# Editing an antibody Fv against an Aip3p/Bud6 N-terminal domain-containing protein

The starting design was an antibody Fv modelled across the helices of an Aip3p/Bud6 N-terminal domain-containing protein from Agaricales.

Starting design: VH: EVQLVESGGGLVQPGGSLRLSCAASGFTFSEYMMNWVRQAPGKGLEWVGEIYSKVNNYTTHYAESVKGRFTISRDDSKNSLYLQMNSLKTEDTAVYYCARTEFELDLTTTDLFSMDPWGQGTTVTVSS VL: DIVMTQTPLSLSVTPGQPASISCKSSQSVQFFLGIDLLNWVLQKPGQSPQRLIYEASNRASGVPDRFSGSGSGTDFTLKISRVEAEDVGVYYCMQSYYLYTFGQGTKLEIK

Target: MYAQNPRTSASSSSSSSNHSAQWGKQNSPSDVSAAVHRLLLSTKQLQESLRLWSTGQLTETEVSDVYVTVGTDFNNVIRAFAYHRIDLTDIHSIPQDLRAVLEQCLSEDPSPEALATYMPGVRQVLFKLLKGLQTREAAWKAVKGTMMS

Backbone model:
Amino acid sequence: MYAQNPRTSASSSSSSSNHSAQWGKQNSPSDVSAAVHRLLLSTKQLQESLRLWSTGQLTETEVSDVYVTVGTDFNNVIRAFAYHRIDLTDIHSIPQDLRAVLEQCLSEDPSPEALATYMPGVRQVLFKLLKGLQTREAAWKAVKGTMMS
Amino acid sequence: EVQLVESGGGLVQPGGSLRLSCAASGFTFSEYMMNWVRQAPGKGLEWVGEIYSKVNNYTTHYAESVKGRFTISRDDSKNSLYLQMNSLKTEDTAVYYCARTEFELDLTTTDLFSMDPWGQGTTVTVSS
Amino acid sequence: DIVMTQTPLSLSVTPGQPASISCKSSQSVQFFLGIDLLNWVLQKPGQSPQRLIYEASNRASGVPDRFSGSGSGTDFTLKISRVEAEDVGVYYCMQSYYLYTFGQGTKLEIK
Repeated sequence: MYAQNPRTSASSSSSSSNHSAQWGKQNSPSDVSAAVHRLLLSTKQLQESLRLWSTGQLTETEVSDVYVTVGTDFNNVIRAFAYHRIDLTDIHSIPQDLRAVLEQCLSEDPSPEALATYMPGVRQVLFKLLKGLQTREAAWKAVKGTMMS
Repeated sequence: EVQLVESGGGLVQPGGSLRLSCAASGFTFSEYMMNWVRQAPGKGLEWVGEIYSKVNNYTTHYAESVKGRFTISRDDSKNSLYLQMNSLKTEDTAVYYCARTEFELDLTTTDLFSMDPWGQGTTVTVSS
Repeated sequence: DIVMTQTPLSLSVTPGQPASISCKSSQSVQFFLGIDLLNWVLQKPGQSPQRLIYEASNRASGVPDRFSGSGSGTDFTLKISRVEAEDVGVYYCMQSYYLYTFGQGTKLEIK
């Protein structure tokens, strides 16, 4: 199915945009903790949006908009870690893995049954995300602590 | 209703091998990451290792004390977790528990990597 | 390797009185969002372990509200406001920040 949303990542911090919406939080683009915080919040919102879709309270398009936000937040995390020379190669597939599960779920009529069938797949992708971040946070804390600012 | 039942414990000589099983029921086993934890007689709990779900490539991790000797596997079609123990030592004498990894990350609940439930345990005795 | 240190290792309490158990980690177990990956597990006599507290302060389902957890980073406390006979057992803290490590356990007895 053709994606309708434009590439919001093109207007993200990677393009040196001066959009005021990009500056509303006053966070450095290299701030790993801020980037991860936003990503974890958007993944929680994605799960809630899928739950609301299952009861007819949100449309497929509204869920897809939240997924795009997750993708943007994920890219910002990758860039924030890359600024500190920390690679996340093992979890680069997270947005694609999420999209695959969501496309299957949203191809069904909204129902609690569809949610029950596909939400476990979403949780397992998020588990992979959290484990990848956990490993890198421990390494980053160790590097930061050794260097002493 | 959610249950984990370990089996396969027994008496074995040092250098021997033993395979433990953990039968799961009351939940969709294939969706969960699983752990082995042991407890030597009169001692505390010691994590042995973990195995991830199929979606996460069945990745395994082990405590240093068992690495290279123990292998965790699972058969999702049988709702079963396994621990293959080779080159057993007297210090491997323990009650062995399986435990399910909890993971929730939604707006109302955050539960990252706790263990619930635990099985009943199976006893392994390694002695000559 | 994250070492978890519990004090005291043994505690004898009169029924109805409070109890407090300390758990200290060798490094911070605080994850993103300020989430402390610290758990409390109870093993009653002759029973398997059971989850008591997760993420430092959240009671597992069915755990009485006389149990409470607190702390952050490296210093954590489990409190029982009024100890009952059914509370006897060994209490373990467990970090889930990087793999899993248990404290030595605190044996709670009724005197």

Residues are numbered sequentially along each chain. Heavy-chain CDR-H3 covered target L126, F127 and L130 and reached across to K44, while CDR-H1 and CDR-H2 lay along target residues P120 to K131. Light-chain CDR-L1 rested on the helix bearing target V32, S33 and H37, and joined CDR-L3 around target Q134, E137 and K141. All structures and changes in binding described here were computed, not measured.

## Candidate 1

Heavy-chain L112F, in CDR-H3, was predicted to destabilize the complex severely. The leucine had only grazed target L130, and the variant could not be placed reliably. A rigid ring may have been too bulky here. The starting Fv remained the working design.

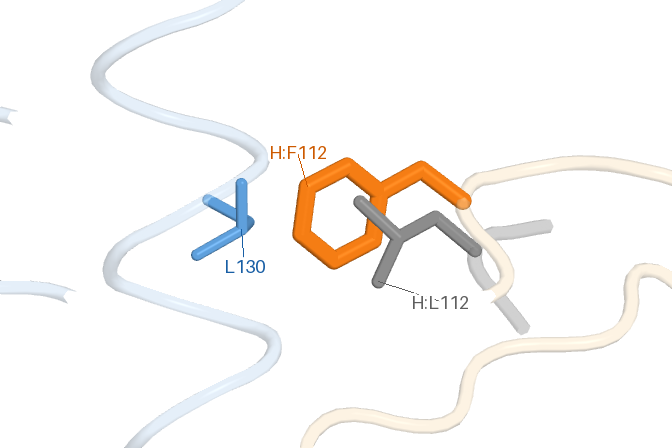
Heavy-chain L112F beside target L130, with the old side chain gray, the new one orange and the target residue blue. These views use one predicted model apiece and draw its polar contacts as dashes; only those that persist from model to model count as bonds in the text.

## Candidate 2

With heavy-chain N56L, F103Y and L105I and light-chain Y97R, predicted affinity fell sharply. Heavy-chain F103 and L105 had both packed against target L130, and light-chain Y97 had hydrogen-bonded to target K141. A hydroxyl in a hydrophobic patch or an arginine near a lysine could have been costly, but no dependable structure emerged to show this. None of the edits was kept.

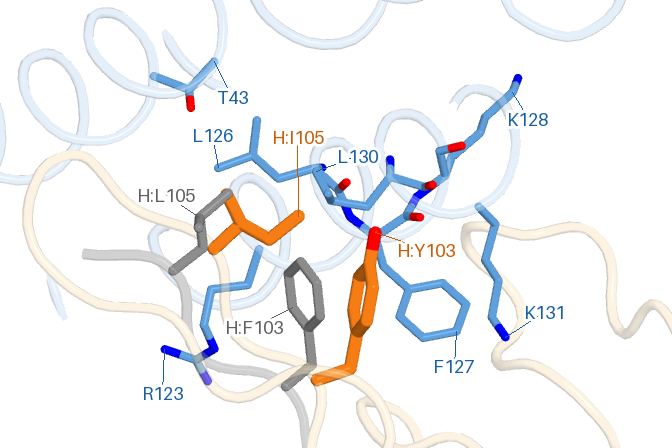
Heavy-chain L105I and F103Y, laid onto the earlier pose, near target T43, L126, F127 and L130.

## Candidate 3

Light-chain Y98F, in CDR-L3, was expected to hurt binding greatly and was discarded. The tyrosine had made only marginal contact with target Q134, which does not explain why removing its hydroxyl left the binding mode uncertain.

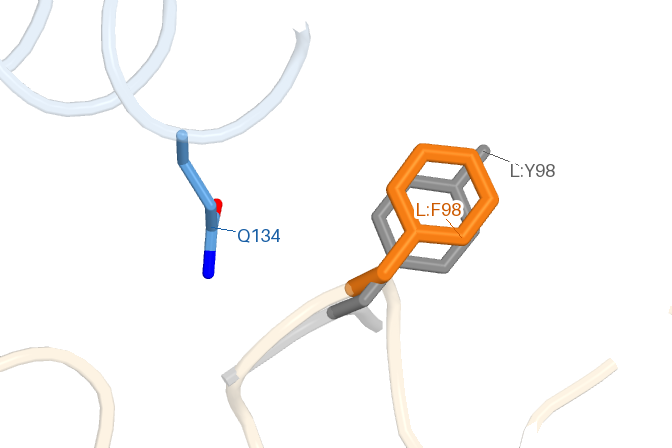
Light-chain Y98F beside target Q134.

## Candidate 4

Heavy-chain S53Y, N56L and F103Y with light-chain Q30R made the modelled interaction much weaker, and no reliable pose was found. The small heavy-chain S53 had hydrogen-bonded to target Q124, and the light-chain Q30 backbone to target K141. Crowding at the first site and charge repulsion at the second were possible causes. The working design was unchanged.

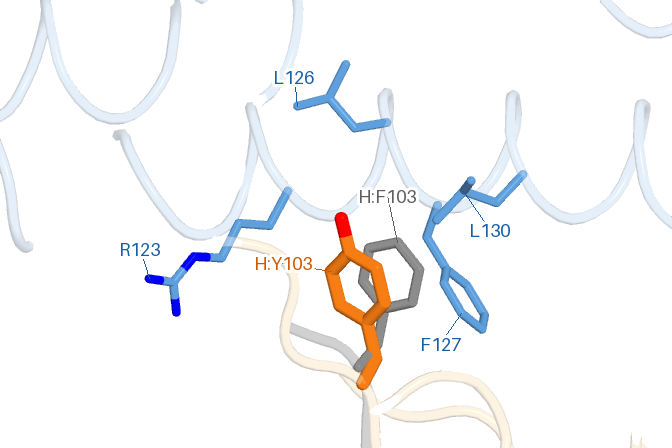
Heavy-chain F103Y among target R123, L126, F127 and L130.

## Candidate 5

Light-chain Q30E, in CDR-L1, raised predicted affinity greatly and entered the working design. Its backbone hydrogen bond to target K141 persisted, so the benefit may have come from longer-range attraction to that lysine or from the loop settling differently. Nearby, light-chain F32 gained packing against target L133 and a backbone hydrogen bond to E137, while light-chain L33 exchanged contact with target L40 for S33.

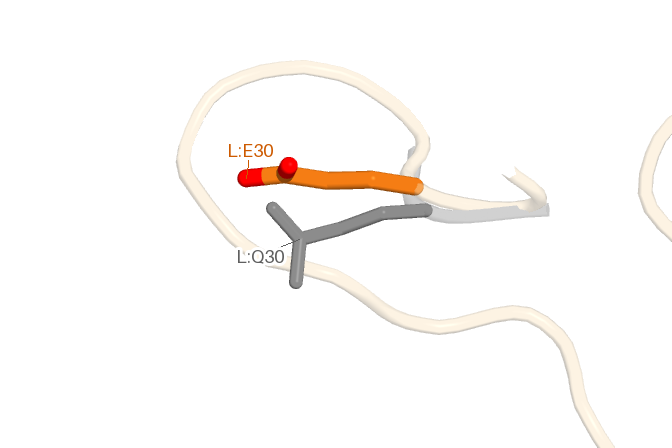
Light-chain Q30E, with no target residue close enough to be drawn.

## Candidate 6

Heavy-chain T101V with light-chain F31D was predicted to destabilize the complex strongly. The valine gained packing against target F127, but light-chain F31 had covered target L130, L133 and Q134, whereas aspartate merely brushed Q134. Trading an aromatic ring for a charge beside two leucines was the likelier cause, although it was not tested alone. Both edits were dropped.

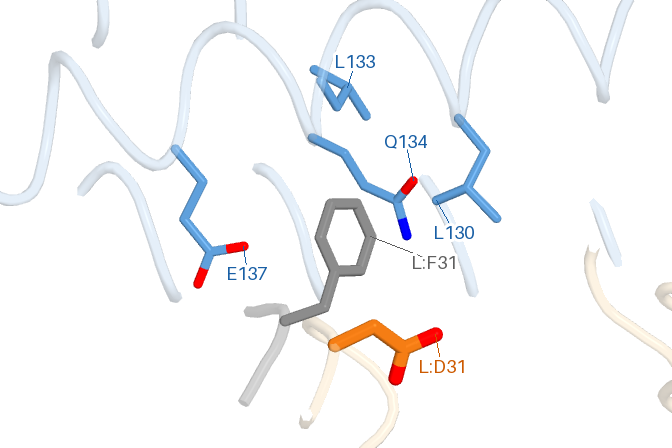
Light-chain F31D near target L130, L133, Q134 and E137.

## Candidate 7

After heavy-chain F113W and light-chain L33E, the modelled interaction got stronger, and both were carried forward. The larger CDR-H3 ring kept its contacts with target F127, K131 and Q134 and added L130. The glutamate gave up leucine's packing on target H37 but hydrogen-bonded to target S33 and formed a salt bridge with K144. Either edit could have outweighed the backbone hydrogen bonds lost from light-chain E30 and S96.

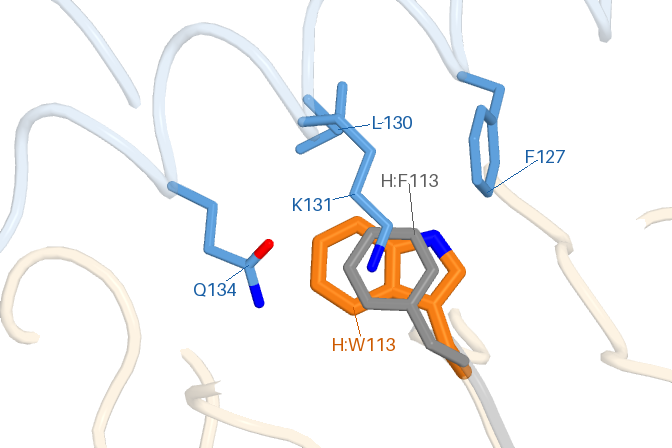
Heavy-chain F113W among target F127, L130, K131 and Q134.

## Candidate 8

Heavy-chain Y52R, D106S, T110S and W113F left predicted affinity about the same and were not adopted. The Fv sat differently, however: heavy-chain positions 52 and 113 left target F127 and K131 for L41, while position 106 moved to target Q134. The similar outcome therefore said little about how these edits suited the original arrangement.

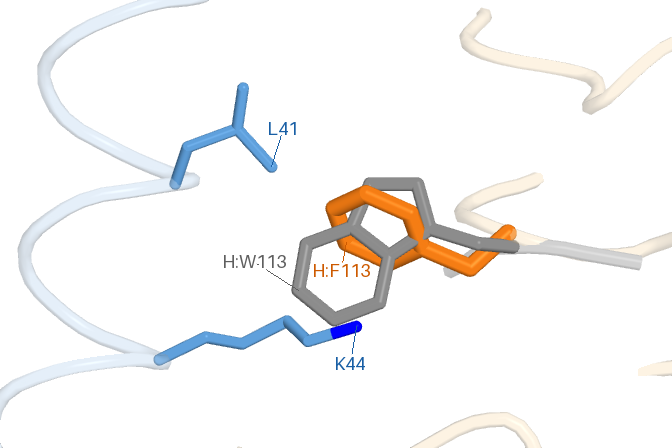
Heavy-chain W113F near target L41 and K44, with the old binder laid onto the new pose.

## Candidate 9

Heavy-chain M33E, V55A and T109G with light-chain Y98F were predicted to stabilize the complex, and all joined the working design. In CDR-H1, the glutamate retained methionine's packing on target F127 and added a salt bridge to R123. Heavy-chain A55 still packed against target Q124, which gained hydrogen bonds from heavy-chain N56 and the E31 backbone. Heavy-chain position 109 made no lasting contact before or after. The new polar bonds plausibly helped, though no edit was isolated. Light-chain Y98F, damaging alone in the starting design, was accommodated in this setting.

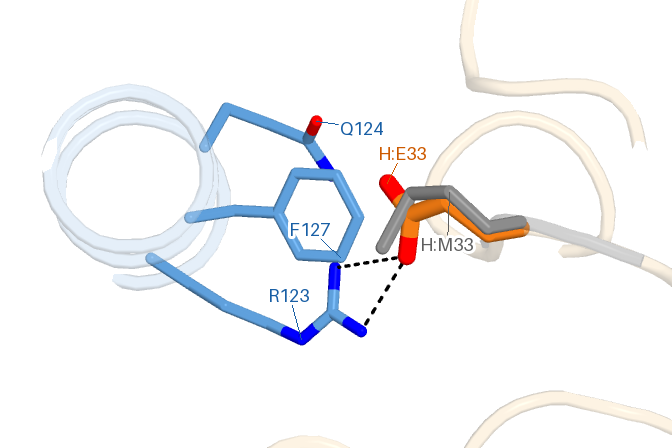
Heavy-chain M33E near target R123, Q124 and F127.

## Candidate 10

Heavy-chain E33D, D106S, L107P and T110S were expected to hurt binding and were set aside. The shorter aspartate lost the salt bridge to target R123, and S110 lost threonine's hydrogen bond to target K44. Proline preserved packing on target K44 and E48 and added Q47, while S106 stayed peripheral, so the missing polar bonds seemed the more likely explanation.

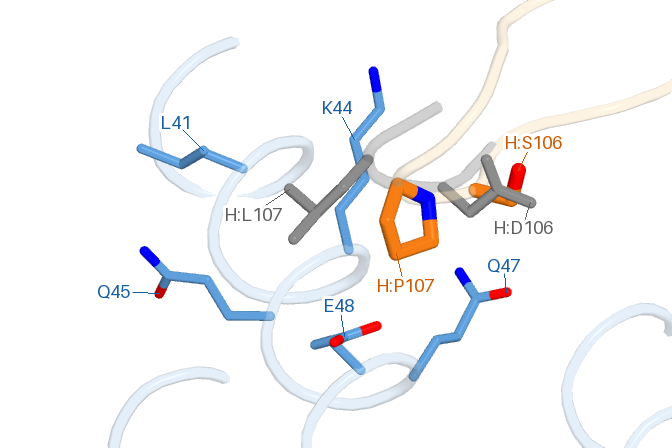
Heavy-chain L107P and D106S near target K44, Q47 and E48.

## Candidate 11

With heavy-chain N56P and D106N and light-chain F31L and Y97F, predicted affinity fell. Proline lost asparagine's hydrogen bonds to target Q124, and light-chain F97, lacking a hydroxyl, lost the bond to target K141. Light-chain L31 met target E137 instead of L130 and Q134, while heavy-chain position 106 remained marginal. Any of these losses could have contributed, and the working design stood.

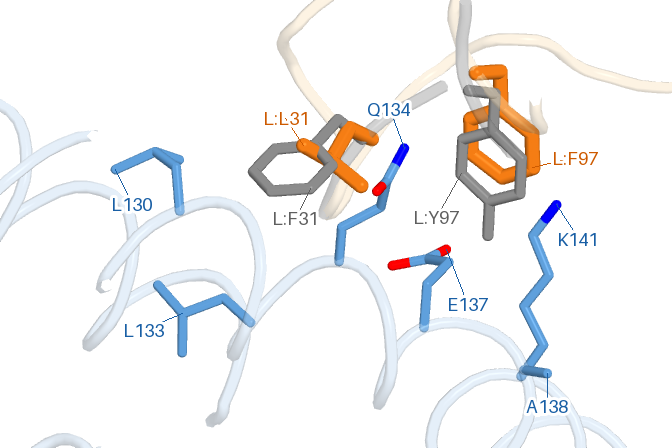
Light-chain Y97F and F31L near target L130, Q134, E137 and K141.

## Candidate 12

Heavy-chain E33D, A55V and W113F with light-chain Y97L left the modelled interaction essentially as strong as before and were not kept. The salt bridge to target R123 disappeared, as did light-chain Y97's hydrogen bond to target K141. Heavy-chain D33 and E50 instead formed salt bridges with target K131, perhaps compensating, and heavy-chain F113 here reached the same residues as tryptophan.

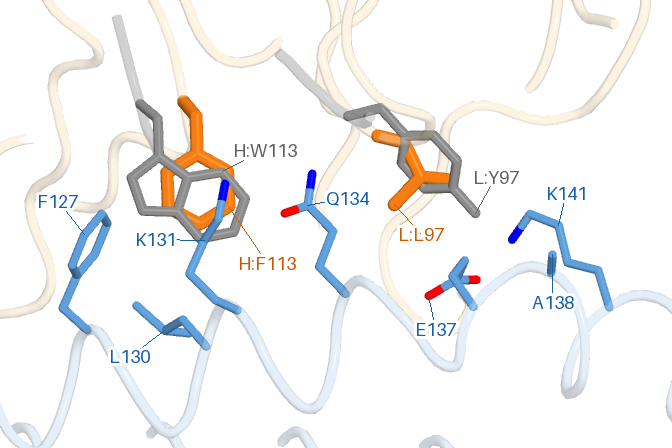
Heavy-chain W113F and light-chain Y97L near target F127, L130, Q134 and K141.

## Candidate 13

Heavy-chain E31L and E33L, both in CDR-H1, weakened the modelled interaction and were rejected. The leucines packed against target Q124 and F127, but the salt bridge to R123 and the backbone hydrogen bonds to R123 and Q124 were gone. Heavy-chain S53 and N56 also lost their bonds to target Q124. Hydrophobic contact apparently could not replace this polar network.

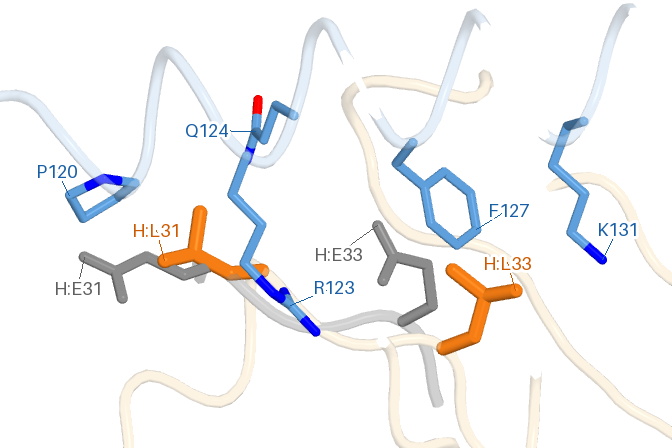
Heavy-chain E31L and E33L near target P120, R123, Q124 and F127.

## Candidate 14

Heavy-chain W113F alone was predicted to destabilize the complex, so tryptophan stayed. Phenylalanine held on to target F127 and K131 but no longer packed against L130 or Q134. This suggested that the broader ring contributed in its own right, and that accompanying changes had masked its removal in candidates 8 and 12.

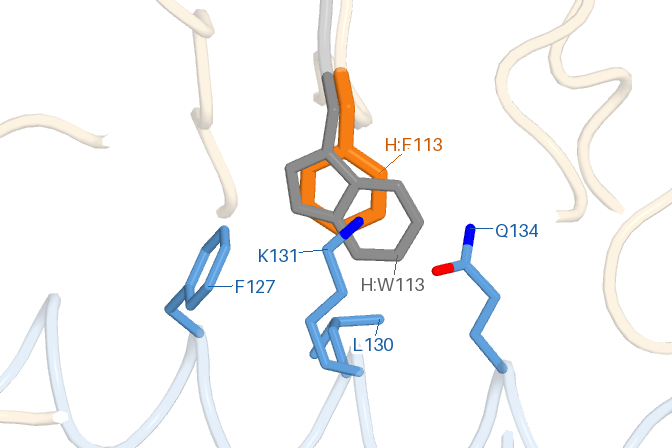
Heavy-chain W113F among target F127, L130, K131 and Q134.

## Candidate 15

Heavy-chain Y52V, S53K and F103E with light-chain E30W lowered predicted affinity steeply and were discarded. Heavy-chain Y52 had lain against target F127 and K131, and F103 against target R123, L126, F127 and L130. Removing both rings and placing a charge in that largely hydrophobic patch was probably costly, but without a trustworthy structure the cause remained open.

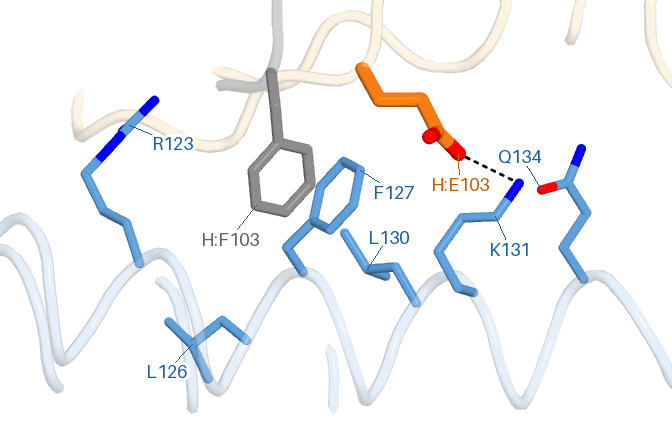
Heavy-chain F103E near target R123, L126, F127 and L130.

## The final design

Candidate 9 was the best overall, with a confidently modelled interface and much stronger predicted binding than the start. It carried heavy-chain M33E, V55A, T109G and F113W, and light-chain Q30E, L33E and Y98F.

Final design: VH: EVQLVESGGGLVQPGGSLRLSCAASGFTFSEYEMNWVRQAPGKGLEWVGEIYSKANNYTTHYAESVKGRFTISRDDSKNSLYLQMNSLKTEDTAVYYCARTEFELDLTGTDLWSMDPWGQGTTVTVSS VL: DIVMTQTPLSLSVTPGQPASISCKSSQSVEFFEGIDLLNWVLQKPGQSPQRLIYEASNRASGVPDRFSGSGSGTDFTLKISRVEAEDVGVYYCMQSYFLYTFGQGTKLEIK

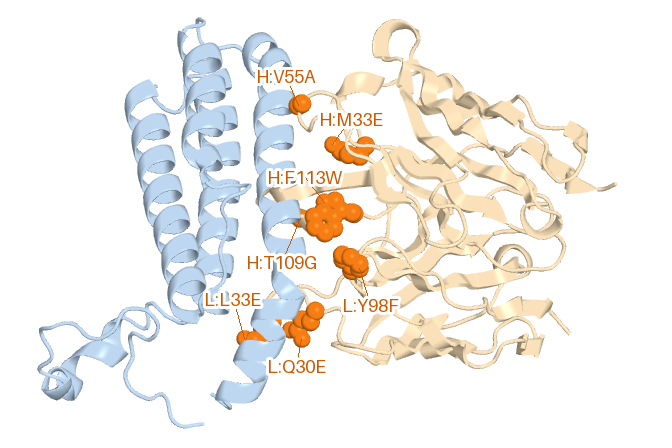
The final complex, with the target pale blue, the binder pale orange and side chains that differ from the start as orange spheres.

## What the target wants from a binder

The predictions favored aromatic and hydrophobic cover over target L126, F127, L130 and L133, supplied by heavy-chain Y52, F103, L105, L112 and W113 and light-chain F31 and F32. Single edits supported tryptophan over phenylalanine at heavy-chain 113, but leucine over phenylalanine at 112, so the value of bulk depended on position.

Around this patch, they favored glutamates near the target's basic residues: heavy-chain E33 at R123, light-chain E33 at K144 and light-chain E30 near K141. Only the last was shown to help on its own. The best design also had hydrogen bonds from heavy-chain S53 and N56 to target Q124, heavy-chain T110 to target K44, and light-chain Y97 to target K141.

On the less direct evidence of combined edits, the predictions argued against acidic residues at heavy-chain 103 or light-chain 31, tyrosine at heavy-chain 103, large side chains at heavy-chain 53, and removing the surrounding polar bonds without forming others in their place.